# Side-chain replacements in a nanobody designed against a Tsi6 domain

The target was a bacterial Tsi6 domain-containing protein.

Target sequence: MTKDKAIDIVVYTLEKSFEILQNNSTWQPIVSVRNQLKYILEALRNENDRFKLNEINIGLYAVREFENDYNDFADRLHEVSGICRLMIKGKL

Starting nanobody, numbered sequentially along the chain: QVQLVESGGGLVQAGGSLRLSCAASERTVGIVGMGWFRQAPGKEREFVAAINFIEGTTDYADSVKGRFTISRDNNKNTISLQMNSLKPEDTAVYYCAAQLRLKDLSREENVNHWGQGTQVTVSS

The two are predicted to dock like this:
């Protein structure tokens, strides 16, 4: 997986997170997921550090909160979770 | 490499309307927002309008609010600017702008890529 492809996946997933629920939603899981995705994008572009990558839990949210009602979005969160693992290993 | 192609500029009478378009090239991975800036002769380039691709929100300079509308083409990195009730003071070169970073879209220093510009002239 290239860095450019990883960026595209994270950007797409971010856009989806604002399409599936209202922008002003206060529901903690979507707020947390949106914030984590923003951090991952910044880290992937070297615009932020990578120290919080080990704290990313969007894969847990995918299983617990989104899998049943937003299956495609849950699949995107699992894909970004895989990107985070590659970033931690220095492969991205 | 991002390439931005503007179209739709021209000459229009005051009170008239004009529609600008800007298409980003197919090689534009990771664009998070796009917008328009303008520069009149002898003046600094100023913000006009922007659309945040992530959140779907828009922002406008006070001087164009209610007259200009920015929109995004579905499934594409293409934006349009509908300009209604045009005034002579809207005369400028209009530049398409694209942004890769999650930062304030109204600030010129946050723009990553610029178009070549298209002239808009509003006559009395």
């Amino acid at each position: 997986m290239t860095k450019d492809k990883a960026i595209d996946i994270v950007v797409y997933t971010l856009e989806k997170s604002f399409e599936i629920l209202q922008n002003n939603s206060t529901w903690q899981p979507i707020v947390s997921v949106r914030n984590q995705l923003k951090y991952i994008l910044e880290a992937l572009r070297n615009e932020n550090d990578r120290f919080k990558l080990n704290e990313i839990n969007i894969g847990l949210y995918a299983v617990r909160e989104f899998e049943n009602d937003y299956n495609d979005f849950a699949d995107r969160l699992h894909e970004v979770s895989g990107i985070c693992r590659l970033m931690i290993k220095g492969k991205l | 490499q991002v390439q931005l192609v503007e179209s739709g500029g021209g000459l229009v009478q005051a009170g008239g309307s004009l529609r600008l378009s800007c298409a980003a090239s197919e090689r534009t991975v990771g664009i998070v927002g796009m917008g328009w800036f303008r520069q009149a002769p002898g003046k600094e380039r100023e913000f006009v309008a922007a659309i945040n691709f992530i959140e779907g929100t828009t922002d406008y300079a006070d001087s164009v609010k209610g007259r200009f509308t920015i929109s995004r083409d579905n499934n594409k990195n293409t934006i349009s600017l509908q300009m209604n009730s045009l005034k002579p003071e809207d005369t400028a070169v209009y530049y398409c702008a694209a942004q890769l970073r999650l930062k304030d879209l109204s600030r010129e220093e946050n723009v990553n890529h610029w178009g070549q510009g298209t002239q808009v002239t509003v006559s009395s």

Every structure here, and every gain, loss or tie in binding, is a computational estimate rather than a measurement.

## 1. V29S, I31L and G56R

As a variant of the starting design, our first parent, V29S/I31L/G56R was predicted to be an equally effective binder. In CDR1, serine gave up V29's packing against target I7 but hydrogen-bonded to target D4 and D8, while L31 only grazed target V11, as isoleucine had. In CDR2, arginine reached target E19 for a salt bridge that glycine could not make.

However, binder E55 lost its bonds to target K38 and N23, and binder R101 its salt bridge to target E47. Gains and losses may have cancelled, and the parent stayed.

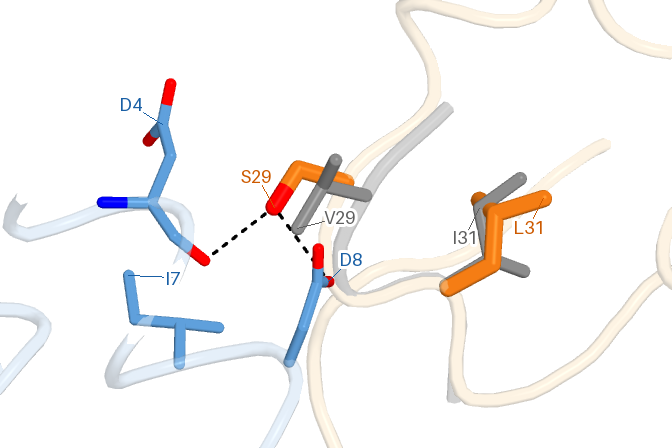
V29S and I31L near target D4, I7 and D8, with old side chains in gray, new ones in orange and target residues in blue. Only one of the repeated predictions is pictured each time, with dashes for its possible hydrogen bonds; the text goes by what most predictions agree on, which may be fewer bonds.

## 2. F53W and G56R

The F53W/G56R candidate seemed, in the model, to bind less strongly than the parent. Tryptophan in CDR2 merely brushed target E15, like the phenylalanine before it. This time R56 formed no salt bridge, and binder E55 lost its backbone hydrogen bond to target N23. The larger ring may have unsettled the loop.

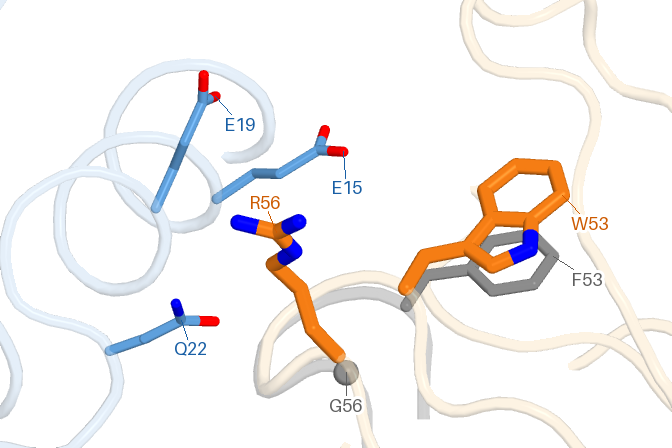
G56R and F53W beside target E15, E19 and Q22.

## 3. I31L, G56R and Q99I

The I31L/G56R/Q99I candidate was predicted to associate with the target more readily than the parent. R56 both packed against target E19 and formed a salt bridge with it, a good use of a long, positive side chain. L31 remained peripheral, and CDR3 position 99 had no lasting contact before or after.

The gain came despite losing the bonds from binder G30 to target R45 and binder R72 to target E15. Since G56R had also appeared in a tie and a loss, it could not take sole credit. All three replacements were carried into the new parent.

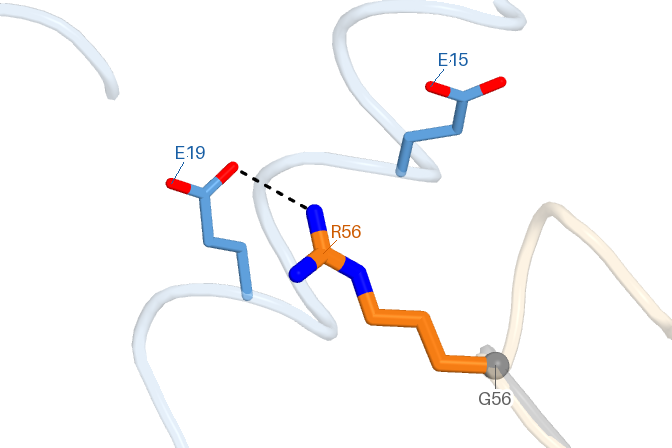
G56R with target E15 and E19.

## 4. E55K and L102I

Predicted affinity for E55K/L102I fell sharply, and the model found no convincing complex. In the parent, binder E55 paired with target K38, while L102 in CDR3 rested against target K38 and L41. Lysine would put like charges together, and isoleucine would reshape the neighboring hydrophobic contact. Either could have contributed.

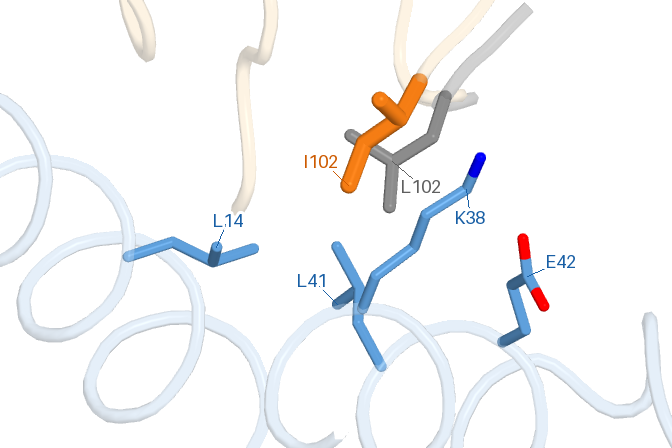
L102I among target L14, K38, L41 and E42.

## 5. L31A and E55P

According to the prediction, L31A/E55P bound far worse than the parent. Alanine kept leucine's faint contacts. Proline packed against target F18 and N23, but E55's salt bridge to K38 and backbone hydrogen bond to N23 were gone, plausibly a costly trade. Binder V29 and L102 also lost packing against target I7 and L41, respectively, and contacts gained elsewhere did not compensate.

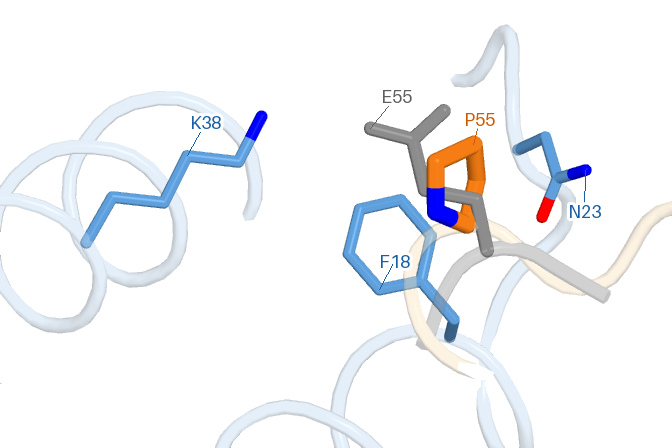
E55P beside target F18, N23 and K38.

## 6. L31T, I54N and T57S

Applying L31T, I54N and T57S yielded a much looser predicted binder, with no reliable pose. Binder L31 and T57 had hardly touched the target, whereas I54 in CDR2 had lain against target L14 and F18. Placing a polar asparagine on that hydrophobic patch was the likeliest problem, though it was not tested alone.

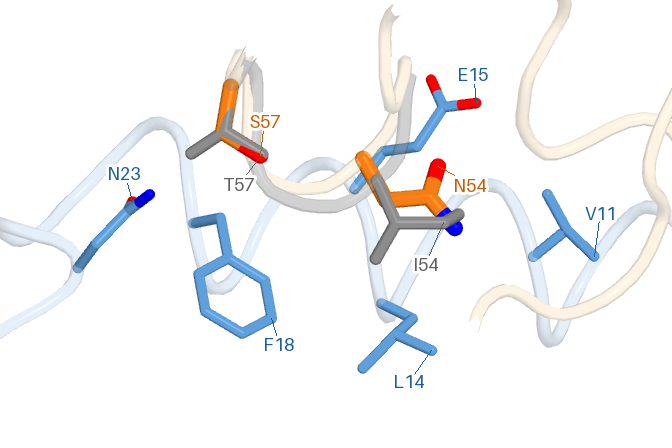
I54N and T57S laid onto the parent's pose, near target V11, L14, E15, F18 and N23.

## 7. E55K and L102F

As a variant of the parent, E55K/L102F was a far weaker predicted binder. K55 kept the packing on target F18 and the backbone bond to N23, but could not pair with K38. F102 reached target L14 and F18 and stayed against K38, while letting go of L41. The broader hydrophobic contact apparently could not offset the reversed charge.

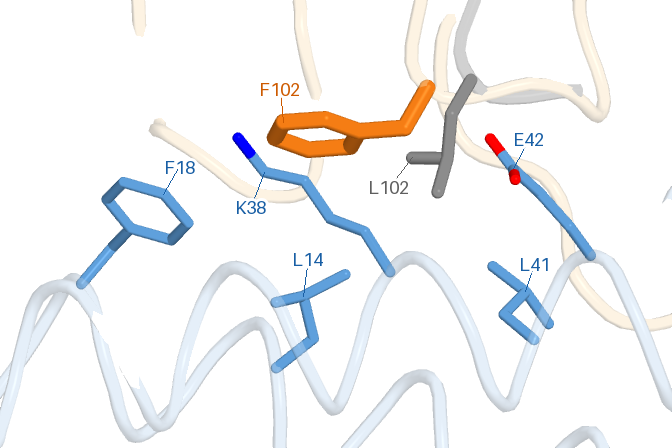
L102F among target L14, F18, K38, L41 and E42.

## 8. E55S and R56K

It seemed from the model that E55S/R56K bound much less strongly than the parent. Lysine reproduced arginine's packing and salt bridge with target E19. Serine preserved the contacts with target F18 and N23 but lost the salt bridge to K38. This suggested that merely removing the negative charge at 55 was costly, although lysine may also have been an imperfect substitute.

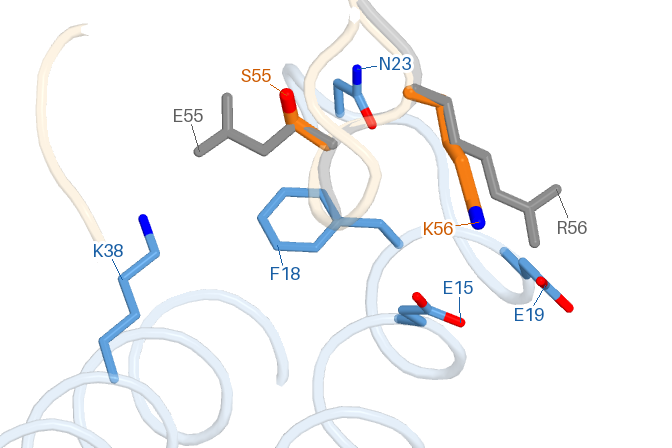
R56K and E55S with target E15, F18, E19, N23 and K38.

## 9. G30H, F53N and I54W

The G30H/F53N/I54W candidate was predicted to associate far less readily than the parent, and could not be placed with confidence. Binder G30 had sat close to target I7, D8, V11 and R45, perhaps leaving little room for histidine. Tryptophan might likewise have been too large for I54's place on target L14 and F18, while F53N removed a ring that made little contact.

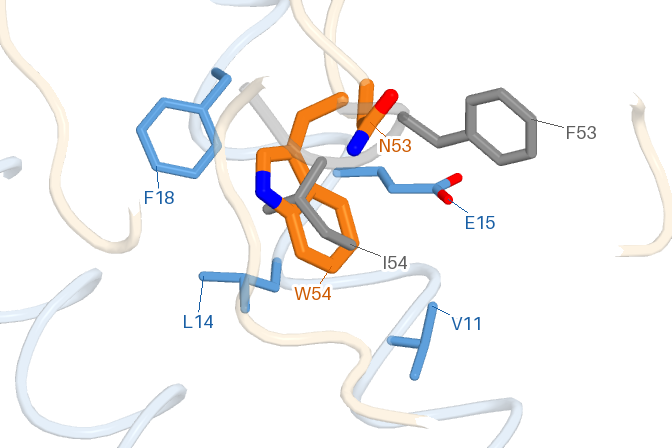
I54W and F53N near target V11, L14, E15 and F18.

## 10. G30N, L31Y and L100R

Predicted affinity for G30N/L31Y/L100R dropped steeply. In CDR3, L100 had hydrogen-bonded to target R45 through its backbone. Arginine lost that bond and lay against R45, where the two positive charges probably repelled. CDR1 also seemed to withdraw: N30 only skimmed target I7 and D8, Y31 made no consistent contact, and binder V29 came off target D4 and I7.

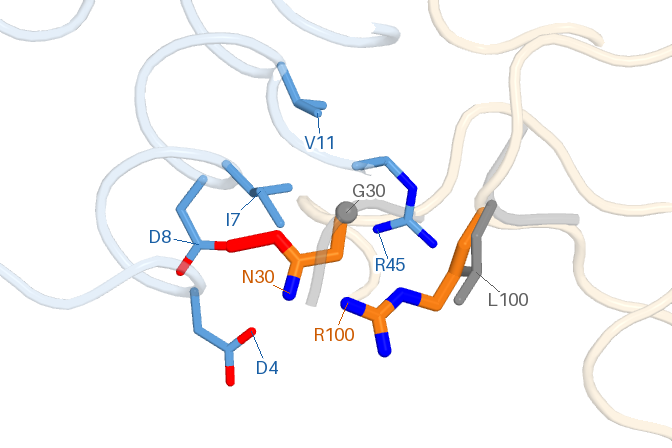
G30N and L100R with target D4, I7, D8, V11 and R45.

## 11. R56G, L100P and L102I

The model had R56G/L100P/L102I binding far worse than the parent, without a trustworthy pose. Glycine removed the side chain that paired with target E19. Proline, which restricts the backbone and lacks an amide hydrogen, may have disrupted L100's bond to target R45. Isoleucine again altered the residue facing target K38 and L41, so the damage could not be assigned to one site.

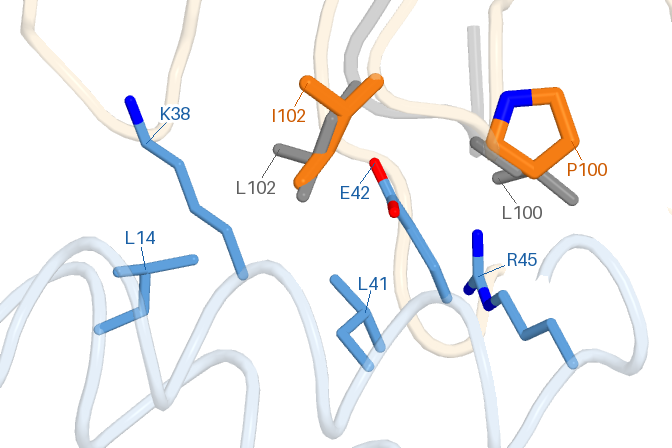
L102I and L100P near target L14, K38, L41, E42 and R45.

## 12. L31W and L102D

Together, L31W and L102D gave a much looser predicted binder, and no dependable complex emerged. Aspartate might look attractive near target K38, but it is too short and polar to mimic leucine's packing against that lysine and L41. Tryptophan at 31 may also have crowded target V11 and E15.

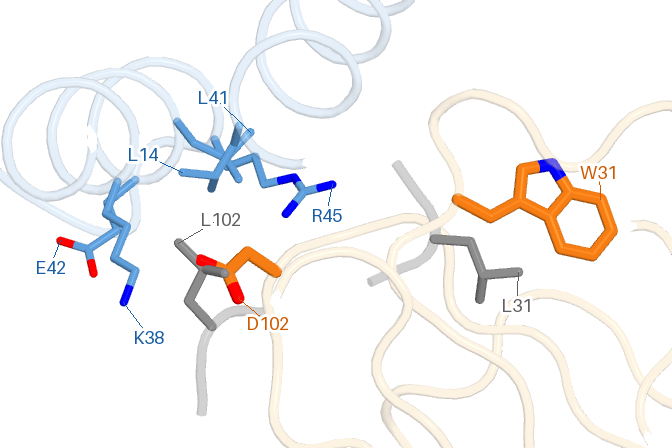
L102D and L31W, shown with target L14, K38, L41, E42 and R45.

## 13. E55F and R56H

Relative to the parent, E55F/R56H was a far weaker binder in the prediction. F55 still packed against target F18, and H56 lay against E15, F18 and E19. But the salt bridges to target K38 and E19 both disappeared, suggesting that ring packing was a poor exchange for complementary charges here.

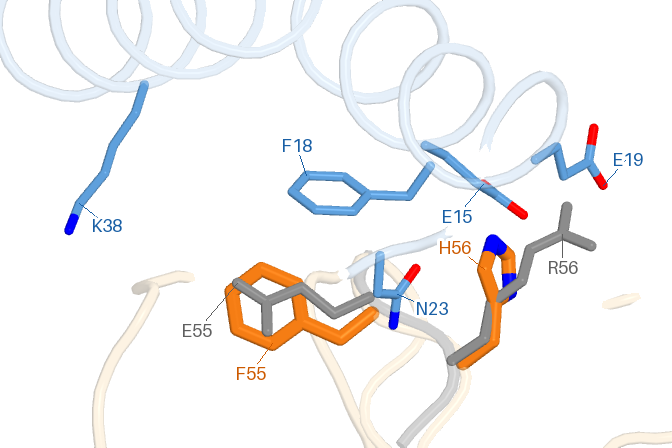
R56H and E55F beside target E15, F18, E19, N23 and K38.

## 14. L31V, L100I and L102F

The L31V/L100I/L102F candidate appeared to bind less strongly than the parent in the model. V31 stayed marginal, and I100 traded the backbone bond to target R45 for packing. F102 kept target K38 and L41 and added L14. The decline was milder than when L102F accompanied E55K, consistent with E55 mattering, though the other replacements differed too.

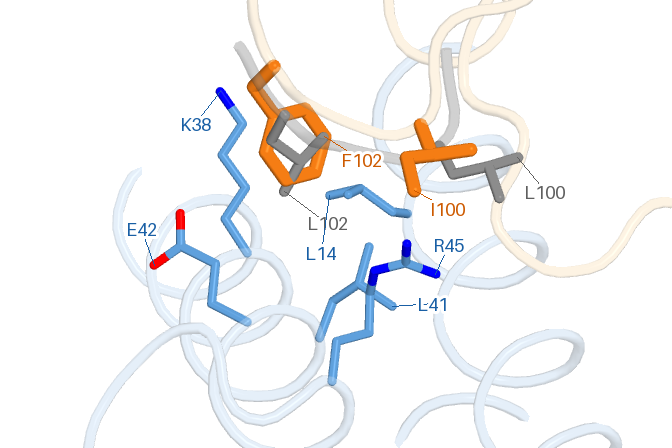
L102F and L100I among target L14, K38, L41, E42 and R45.

## 15. E55Q and R56K

The target was predicted to associate much less readily with E55Q/R56K than with the parent. K56 formed salt bridges with both target E15 and E19. Glutamine, nearly glutamate's shape but neutral, kept the contacts with target F18 and N23 and lost the salt bridge to K38. This again pointed to the charge at 55, although, as with serine, R56K came along too.

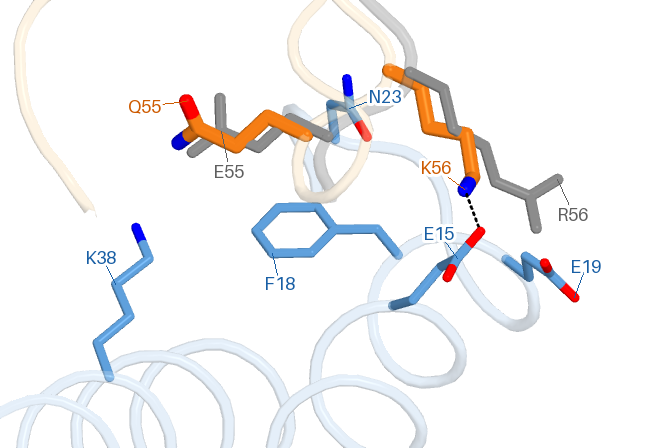
E55Q and R56K with target E15, F18, E19, N23 and K38.

## 16. V29S and N52D

Predicted affinity for V29S/N52D went up. The contacts at these positions did not explain it: serine gave up valine's packing on target D4 and I7, and CDR2 position 52 had no lasting target contact as either residue.

Nearby, however, binder E55 gained a salt bridge to target R34, R56 hydrogen-bonded to the backbone of target E15, and framework R72 recovered its salt bridge to E15. Binder I54 and E55 came off target F18, and R56 stopped packing on E19. Aspartate may have repositioned CDR2, but neither replacement was tested alone. Both were kept.

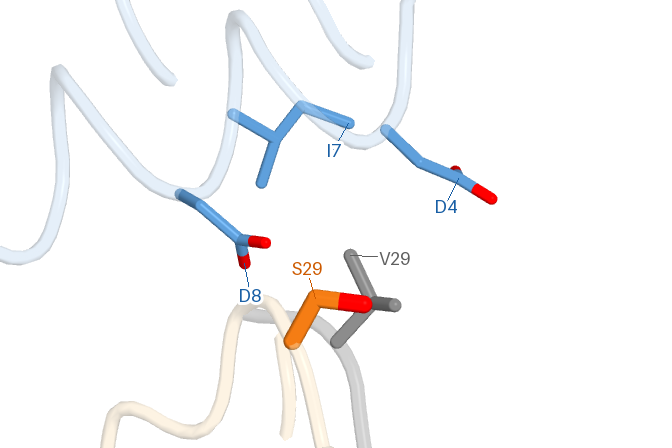
V29S near target D4, I7 and D8.

## The best design and what the target favors

Candidate 16 was the best overall, predicted to bind far better than the start and with a confidently modelled interface. It carried V29S, I31L, N52D, G56R and Q99I.

Final sequence: QVQLVESGGGLVQAGGSLRLSCAASERTSGLVGMGWFRQAPGKEREFVAAIDFIERTTDYADSVKGRFTISRDNNKNTISLQMNSLKPEDTAVYYCAAILRLKDLSREENVNHWGQGTQVTVSS

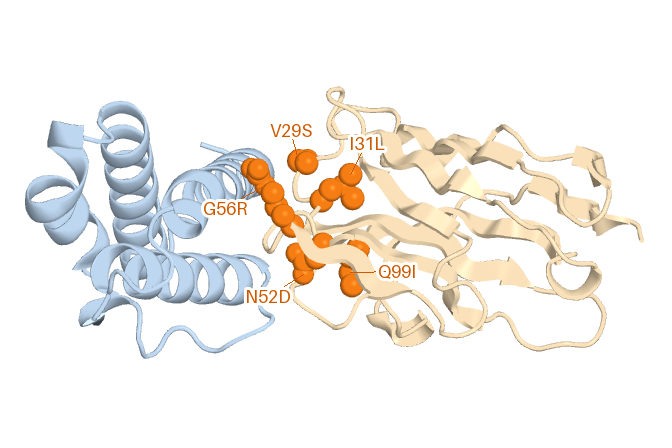
The final complex, with the target in pale blue, the binder in pale orange and side chains that differ from the start as orange spheres.

The predictions favored complementary charges across a largely helical target surface. Binder position 55 was best as glutamate, pairing with target R34 and K38. Every candidate that replaced it fared far worse, though always alongside another change. Arginine suited binder position 56, pairing with target E19 and packing on F18, while framework R72 paired with target E15.

For packing, the predictions favored medium-sized aliphatic side chains: binder I54 on target L14, and L102 on target K38 and L41. Binder G30 and L100 held target R45 through backbone hydrogen bonds, with G30 also bonding to target D8 and binder R101 resting against target E47. Binder S29, L31, D52 and I99 belonged to the improved combinations but made little direct contact.

Since replacements came in groups, the warnings are inferences. The predictions argued against neutralizing or reversing binder E55, putting polar or bulky residues at 54 or 102, giving G30 a side chain, or placing proline or a positive charge at 100, next to target R45.